Target, a type II toxin-antitoxin system RelE/ParE family toxin: MEKQAKVIWAPRAKRQADLAIAYCLKHFGKQAALNFIDKLEKNCIRIKNNPLIGTIEETFADRDKEYRSLIEGHHKLIYTQEGKRSIRIVLWWDCRQNPDKLRTSIR

Starting nanobody, numbered sequentially along the chain: EVQLVESGGGLVQPGGSLRLSCAASGFDLEIAYSSWVRQAPGKGLEWIGRIDYDGNTKYNPSLKSLVTISRDNSKNTLYLQMNSLRAEDTATYYCATAYRVYLGYDYDYWGQGTTVTVSS

Modelled complex:
Amino acid sequence: MEKQAKVIWAPRAKRQADLAIAYCLKHFGKQAALNFIDKLEKNCIRIKNNPLIGTIEETFADRDKEYRSLIEGHHKLIYTQEGKRSIRIVLWWDCRQNPDKLRTSIR
Amino acid sequence: EVQLVESGGGLVQPGGSLRLSCAASGFDLEIAYSSWVRQAPGKGLEWIGRIDYDGNTKYNPSLKSLVTISRDNSKNTLYLQMNSLRAEDTATYYCATAYRVYLGYDYDYWGQGTTVTVSS
């Protein structure tokens, strides 16, 4: 039986990443956009191999799930572990936004 | 908003050729993996082939000699050239695309399909 965790992107997180990729392609070109995609993939692999690698997100400390994040530049890759076999990427959050809005981004 | 629109389907005689197009908006095919997939009436999905961001292609071995996938980055458009068409190639043809980071399970974006009918 396969024991490896899998990484699932929630639709909102995927949309946020798609927008960042498109921005990168438009302003910095094809290779920069490909490098950005590679960094996201590597961070997903890091989380897959060590789900506790991210810092606990205190903004969601009152929730039933434990949310963690990795920082990439001025963004957070916010995720939660759903058992030992699944990691869900829930947000690609721009840290320059009002942090009060973060609480309402995940229900 | 991501949209994939296939076109170029229609009625064609056996032995004929046809080129299908898939125009993308809101998504950049030049940095993506893109595939053609077809569904014959009453059948499941059949993968035809893919093209990656470097232009490298891979094909379903049973279709390899009959199809060619290409992409025009300046038009953000994917193409499927089909030759020596047979009645069994009658199907709805879809394009599908995703960035590599999402490819673990399925393509993220699909077109609505274009129908090819091969009939004498």

All structures and outcomes here are computed predictions, and none has been tested by experiment.

## Trial 1: Ile31Tyr

Ile31, in the binder's CDR1, rests against the target's helical residues Leu25, Lys30, Ala33 and Leu34. With tyrosine in its place, the nanobody is predicted to bind more weakly, and the starting design stays. The variant cannot be placed reliably on the target, so its contacts are unknown. The ring may be too bulky for this site.

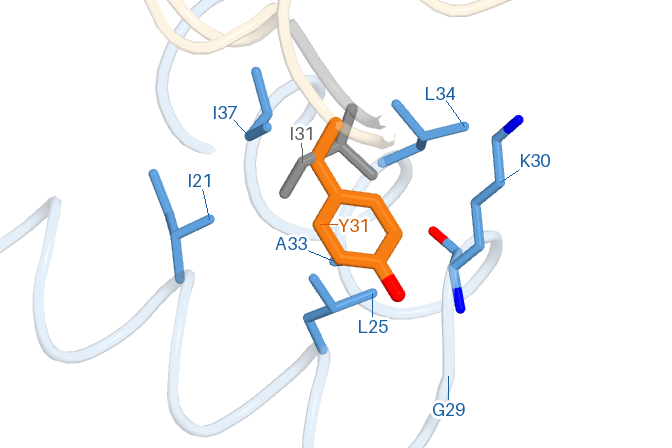
Ile31Tyr laid onto the earlier pose, with the old side chain gray, the new one orange and target residues, including Leu25, Lys30 and Leu34, blue. The close-ups each come from a single predicted structure, whose polar contacts are dashed; some don't hold up in repeat predictions, and the text doesn't count them.

## Trial 2: Tyr53Leu/Tyr102Gln

Tyr53 in CDR2 touches target Leu34 and hydrogen-bonds through its backbone to Lys30. Tyr102 in CDR3 lies against target Trp9 and Lys14, and hydrogen-bonds to Asp18 and the Lys14 backbone. Predicted binding is weaker than for the starting design, and both mutations are dropped. No dependable pose emerges. Glutamine may be unable to replace the ring and hydroxyl of Tyr102, but the two changes cannot be separated.

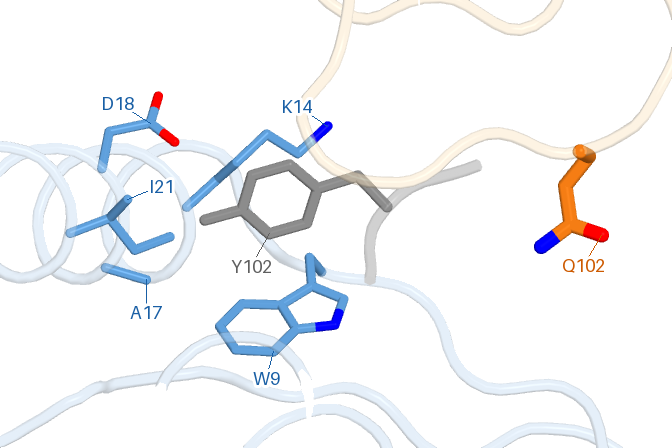
Tyr102Gln laid onto the earlier pose, near target Trp9, Lys14 and Asp18.

## Trial 3: Tyr99Ala

Tyr99 in CDR3 covers the target's Asp18, Ile21 and Ile37. The alanine variant is predicted to bind more weakly than the starting design and is set aside. Its position on the target is uncertain, though a methyl group probably leaves bare the hydrophobic surface that the ring covers.

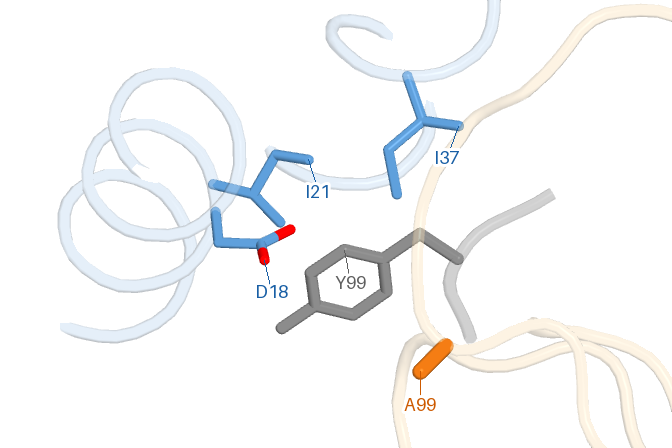
Tyr99Ala with target Asp18, Ile21 and Ile37.

## Trial 4: Gly104Asp

Gly104 in CDR3 has no consistent contact with the target. With aspartate here, the nanobody is predicted to bind more tightly and becomes the best design so far. Asp104 forms a salt bridge with target Lys48 and a hydrogen bond to the backbone of Val7. The gain likely comes from tying an unused loop position to both a helix and a strand of the target.

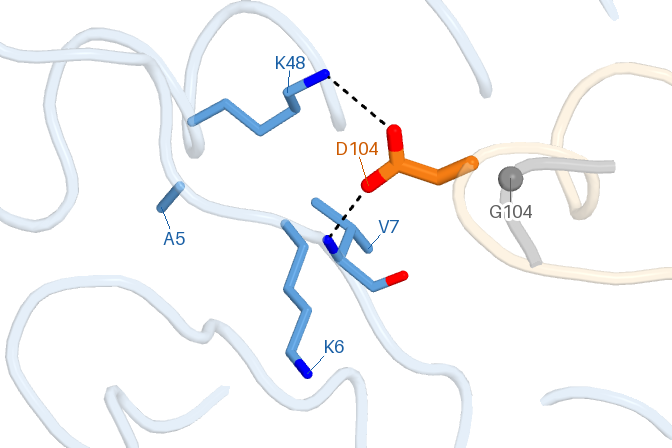
Gly104Asp with target Ala5, Lys6, Val7 and Lys48.

## Trial 5: Ile31Val/Val101Arg

In the best design so far, Ile31 touches target Leu25, Leu34 and Ile37, while Val101 in CDR3 sits among target Trp9, Ile37, Leu40 and Glu41. The double mutant is predicted to bind about as tightly and is not kept.

Val31 retains the same partners, but Arg101 trades valine's packing for a hydrogen bond from its backbone to target Glu41. The binder shifts: its Leu103 meets target Lys48, and its Tyr102 loses its hydrogen bonds and its packing against target Lys14. The contacts do not readily explain why these losses cost so little.

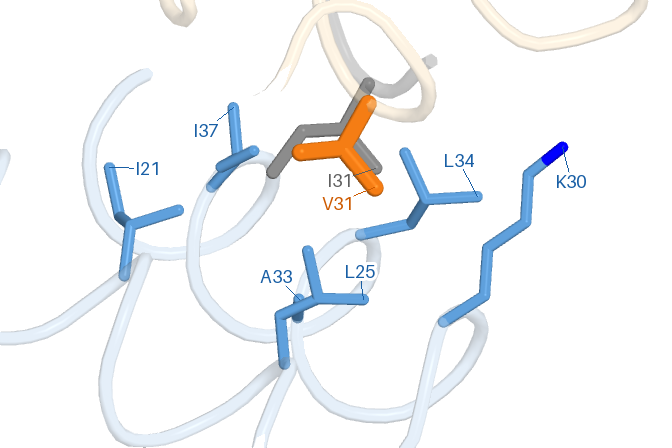
Ile31Val among target residues including Leu25, Leu34 and Ile37.

## Trial 6: Ile31Ala/Val101Ile

The same binder positions change again, Ile31 beside target Leu25, Leu34 and Ile37, and Val101 beside target Trp9, Ile37, Leu40 and Glu41. This pair is predicted to bind far more weakly than the best design so far and is discarded. There is no trustworthy pose to inspect. Alanine may be too small for its hydrophobic patch, or isoleucine may fit poorly at 101; neither is tested alone.

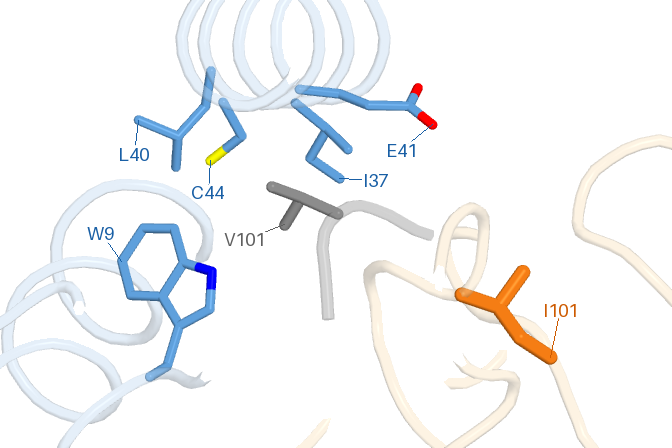
Val101Ile laid onto the earlier pose, near target Trp9, Ile37, Leu40 and Glu41.

## Trial 7: Tyr53Glu/Asp104Tyr

Binder Tyr53 contacts target Lys30 and Leu34, and binder Asp104 links target Lys48 and the Val7 backbone. Together the mutations weaken predicted binding, so neither is carried forward. Glu53 preserves the backbone hydrogen bond and the packing, whereas Tyr104 finds no lasting partner. Losing the aspartate is the likelier cause, in line with trial 4, although a cost from Glu53 cannot be excluded.

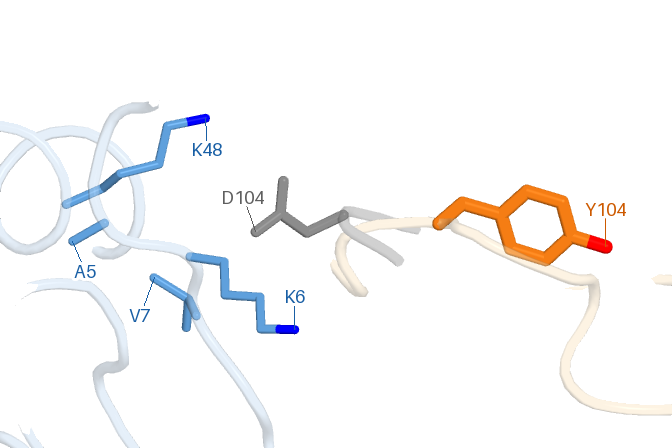
Asp104Tyr with target Ala5, Lys6, Val7 and Lys48.

## Trial 8: Arg100Lys

Arg100 in CDR3 forms salt bridges with target Asp38 and Glu41 and also leans against Glu41. Predicted binding is essentially unchanged with lysine, and the best design so far keeps arginine. Lys100 holds the packing and salt bridge with Glu41 but no longer pairs with Asp38, which suggests that the Asp38 bridge is dispensable.

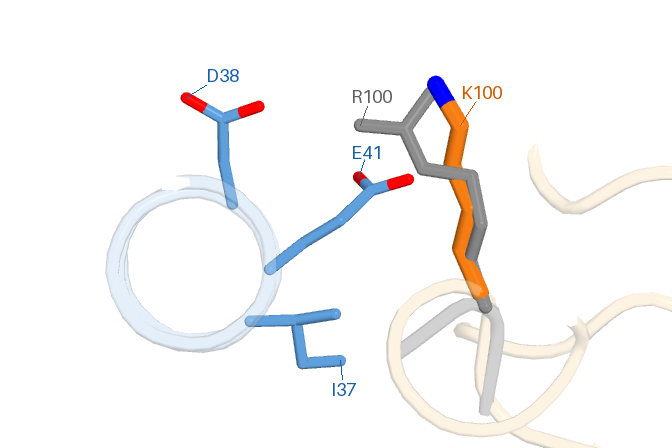
Arg100Lys with target Ile37, Asp38 and Glu41.

## Trial 9: Val101Tyr

Binder Val101 occupies the largely hydrophobic surface formed by target Trp9, Ile37, Leu40 and Glu41. The tyrosine variant is predicted to bind about as tightly as the best design so far, so valine stays.

Tyr101 touches target Trp9, Ala17, Ile21 and Leu40, and hydrogen-bonds to Asp18 and the Lys14 backbone. Binder Leu103 also reaches target Val7. However, binder Tyr102 gives up its own bond to the Lys14 backbone and its packing against Asp18, and binder Asp104 loses its bond to Val7. The new ring seems to take over part of its neighbour's role, so gains and losses roughly cancel.

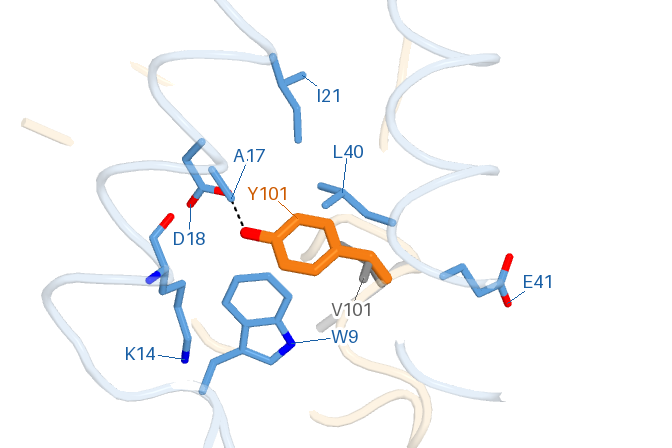
Val101Tyr among target residues including Trp9, Lys14, Asp18 and Ile21.

## Trial 10: Val101Tyr/Tyr105Trp

The mutation of Val101, next to target Trp9, Ile37, Leu40 and Glu41, now comes with one at CDR3's Tyr105, which lies against target Lys6. Predicted binding is neither tighter nor weaker, and the pair is not adopted.

Tyr101 again reaches target Ala17, Ile21 and Asp18, while Trp105 makes no stable contact. Binder Leu103 gains target Val7, Cys44 and Ile45, but binder Tyr102 and Asp104 suffer the same losses as in trial 9. Once more, new packing appears only to offset what it displaces.

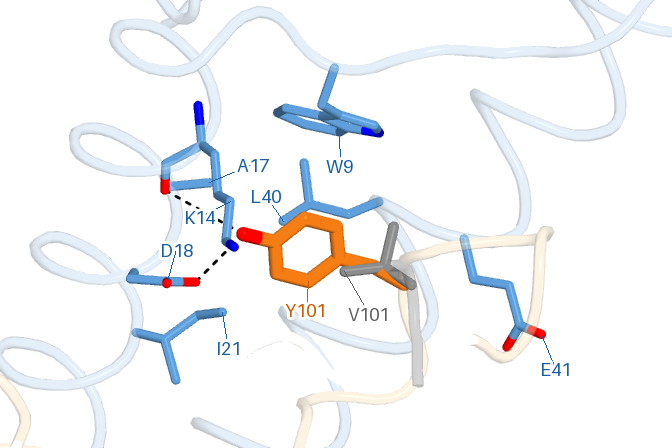
Val101Tyr among target residues including Trp9, Asp18, Leu40 and Glu41.

## Trial 11: Arg100Gly

This mutation removes the binder side chain that pairs with target Asp38 and Glu41. The variant is predicted to bind more weakly, leaving the best design so far in place. Gly100 only grazes target Ile37 and Glu41. Binder Val101 also loses target Ile37, and binder Asp104 its bond to the Val7 backbone. Since lysine is tolerated, the cost probably reflects losing a long, positive side chain, perhaps with added loop flexibility.

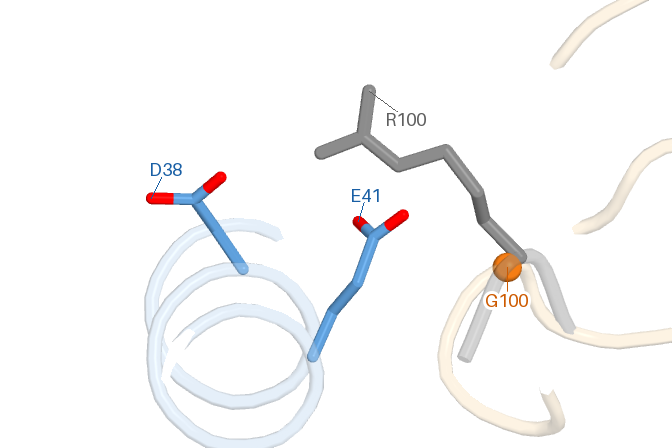
Arg100Gly with target Asp38 and Glu41.

## Trial 12: Tyr99Ala

Tyr99Ala returns, now in the design carrying Asp104, where the ring rests on target Ile21 and Ile37. The result is predicted to bind far more weakly and is dropped. As in trial 3, no reliable pose is found. Losses in both backgrounds suggest that this ring is a hydrophobic anchor for which Asp104 cannot compensate.

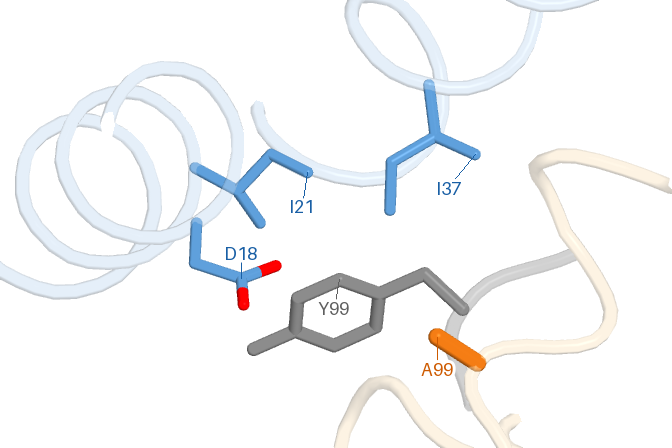
Tyr99Ala beside target Asp18, Ile21 and Ile37.

## Trial 13: Arg100Lys/Tyr105Glu

Binder Arg100 pairs with target Asp38 and Glu41, and binder Tyr105 touches Lys6 on the target's strand. With both mutations, the nanobody is predicted to bind more tightly, and they join Asp104 in the best design so far.

Lys100 lies against target Glu41, here without a salt bridge. Glu105 contacts target Lys6 and Ile8, and binder Ile31 regains target Lys30. Because Arg100Lys alone is neutral in trial 8, Glu105 probably supplies the gain, alone or together with the lysine. Its negative charge may suit the nearby target lysines, although this model shows no salt bridge to them.

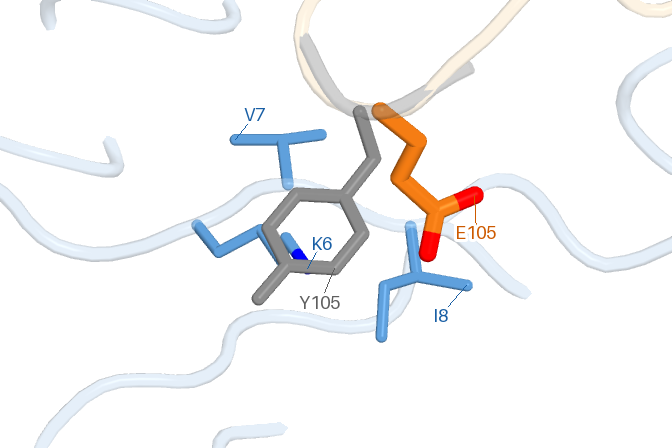
Tyr105Glu with target Lys6, Val7 and Ile8.

## Trial 14: Tyr102Leu

Binder Tyr102 fits against target Trp9, Lys14 and Asp18, hydrogen-bonding to Asp18 and the Lys14 backbone. Leucine gives weaker predicted binding and is not kept. The binder repositions, with Leu102 meeting target Glu41 instead. Binder Tyr99 and Tyr109 pick up target Asp18 and Lys14 respectively, but Val101 leaves target Trp9, Ile37 and Leu40. Tyrosine thus appears to help hold the loop in register.

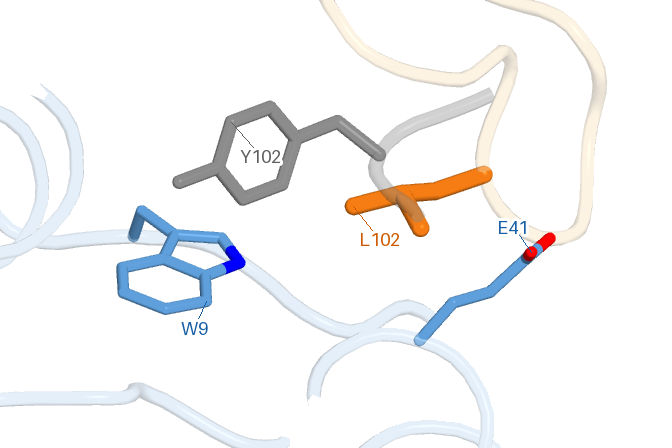
Tyr102Leu with target Trp9 and Glu41, the old binder laid onto the new pose.

## Trial 15: Glu105Phe

Binder Glu105 runs alongside target Lys6 and Ile8. Compared with the best design so far, the phenylalanine variant is predicted to bind more weakly, so glutamate remains. Phe105 does not settle against the target, and binder Ile31 loses target Lys30. Taken with tyrosine and tryptophan, this suggests that the strand's surroundings suit a flexible acid better than an aromatic ring.

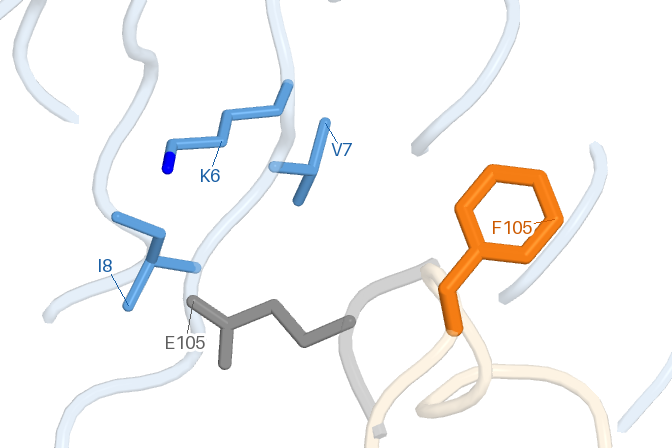
Glu105Phe with target Lys6, Val7 and Ile8.

## Trial 16: Tyr102Thr

Threonine replaces the binder tyrosine that touches target Trp9 and hydrogen-bonds to Asp18 and the Lys14 backbone. Predicted binding weakens, and Tyr102 stays. Thr102 still touches Trp9 and Lys14 but makes neither hydrogen bond. Binder Tyr99 gains target Asp18, and the Val101 backbone bonds to target Trp9, apparently without making up the difference. Threonine's hydroxyl is probably too close to the main chain to reach tyrosine's partners.

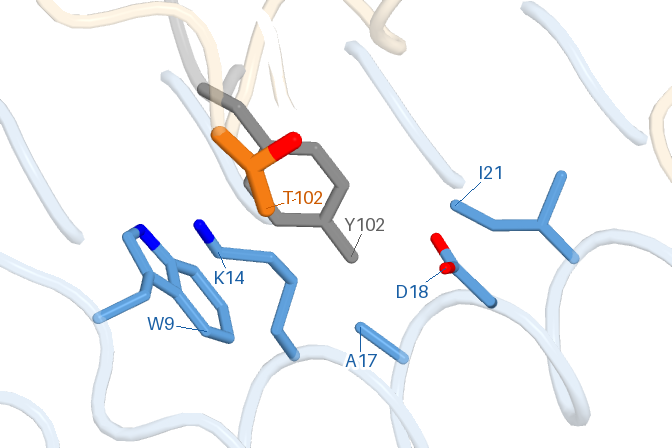
Tyr102Thr among target residues including Trp9, Lys14 and Asp18.

## Trial 17: Asp28Pro

Asp28 in CDR1 sits against target Leu25. The proline variant is predicted to bind more tightly and becomes the best design so far. Pro28 touches the same leucine, while binder Tyr109 loses its hydrogen bond to target Asp18, so the contacts do not explain the gain. Proline may be a better nonpolar neighbour for leucine, or may stiffen CDR1.

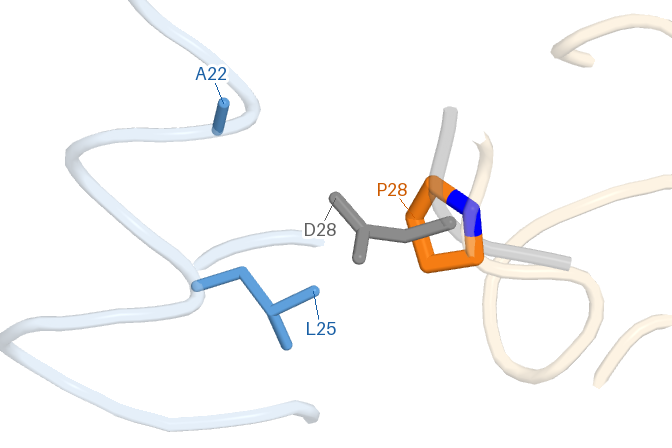
Asp28Pro with target Ala22 and Leu25.

## Final design

The best design overall carries Asp28Pro/Arg100Lys/Gly104Asp/Tyr105Glu and is predicted to bind far more tightly than the starting nanobody.

Final sequence: EVQLVESGGGLVQPGGSLRLSCAASGFPLEIAYSSWVRQAPGKGLEWIGRIDYDGNTKYNPSLKSLVTISRDNSKNTLYLQMNSLRAEDTATYYCATAYKVYLDEDYDYWGQGTTVTVSS

Its interface is modelled with confidence. In this model, binder Lys100 forms a salt bridge with target Glu41. Binder Glu105 touches target Ile8, hydrogen-bonds to the Trp9 backbone and forms a salt bridge with Lys14.

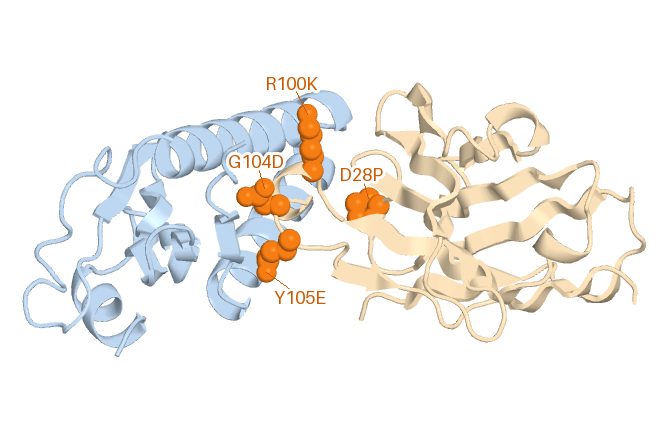
The final complex, with the target pale blue, the binder pale orange and side chains that differ from the start as orange spheres.

## What this target wants from a binder

The predictions favor hydrophobic cover for the target's helices. Binder Tyr99 supplies a large ring over target Ile21 and Ile37, while Pro28 and the medium-sized aliphatic Ile31 meet the patch around target Leu25. Binder Tyr102 combines packing against target Trp9 with a hydroxyl that reaches Asp18 and the Lys14 backbone. Valine suffices at binder position 101, where larger residues bring no net predicted gain.

Around this core, the predictions favor complementary charges: aspartate at binder position 104 for target Lys48 and the Val7 backbone, glutamate at 105 for the target's strand and Lys14, and lysine or arginine at 100 for target Glu41. Binder Asp108 also pairs with target Lys14, and Tyr53 contacts target Lys30 and Leu34, but no trial isolates either.

Changes to avoid, by these predictions, are stripping the side chain from binder position 99 or 100, replacing Tyr102 with a shorter residue, and placing an aromatic ring at 31, at 105 or probably at 104. Added contacts alone are a poor guide to predicted binding, because they can displace those a neighbour already makes.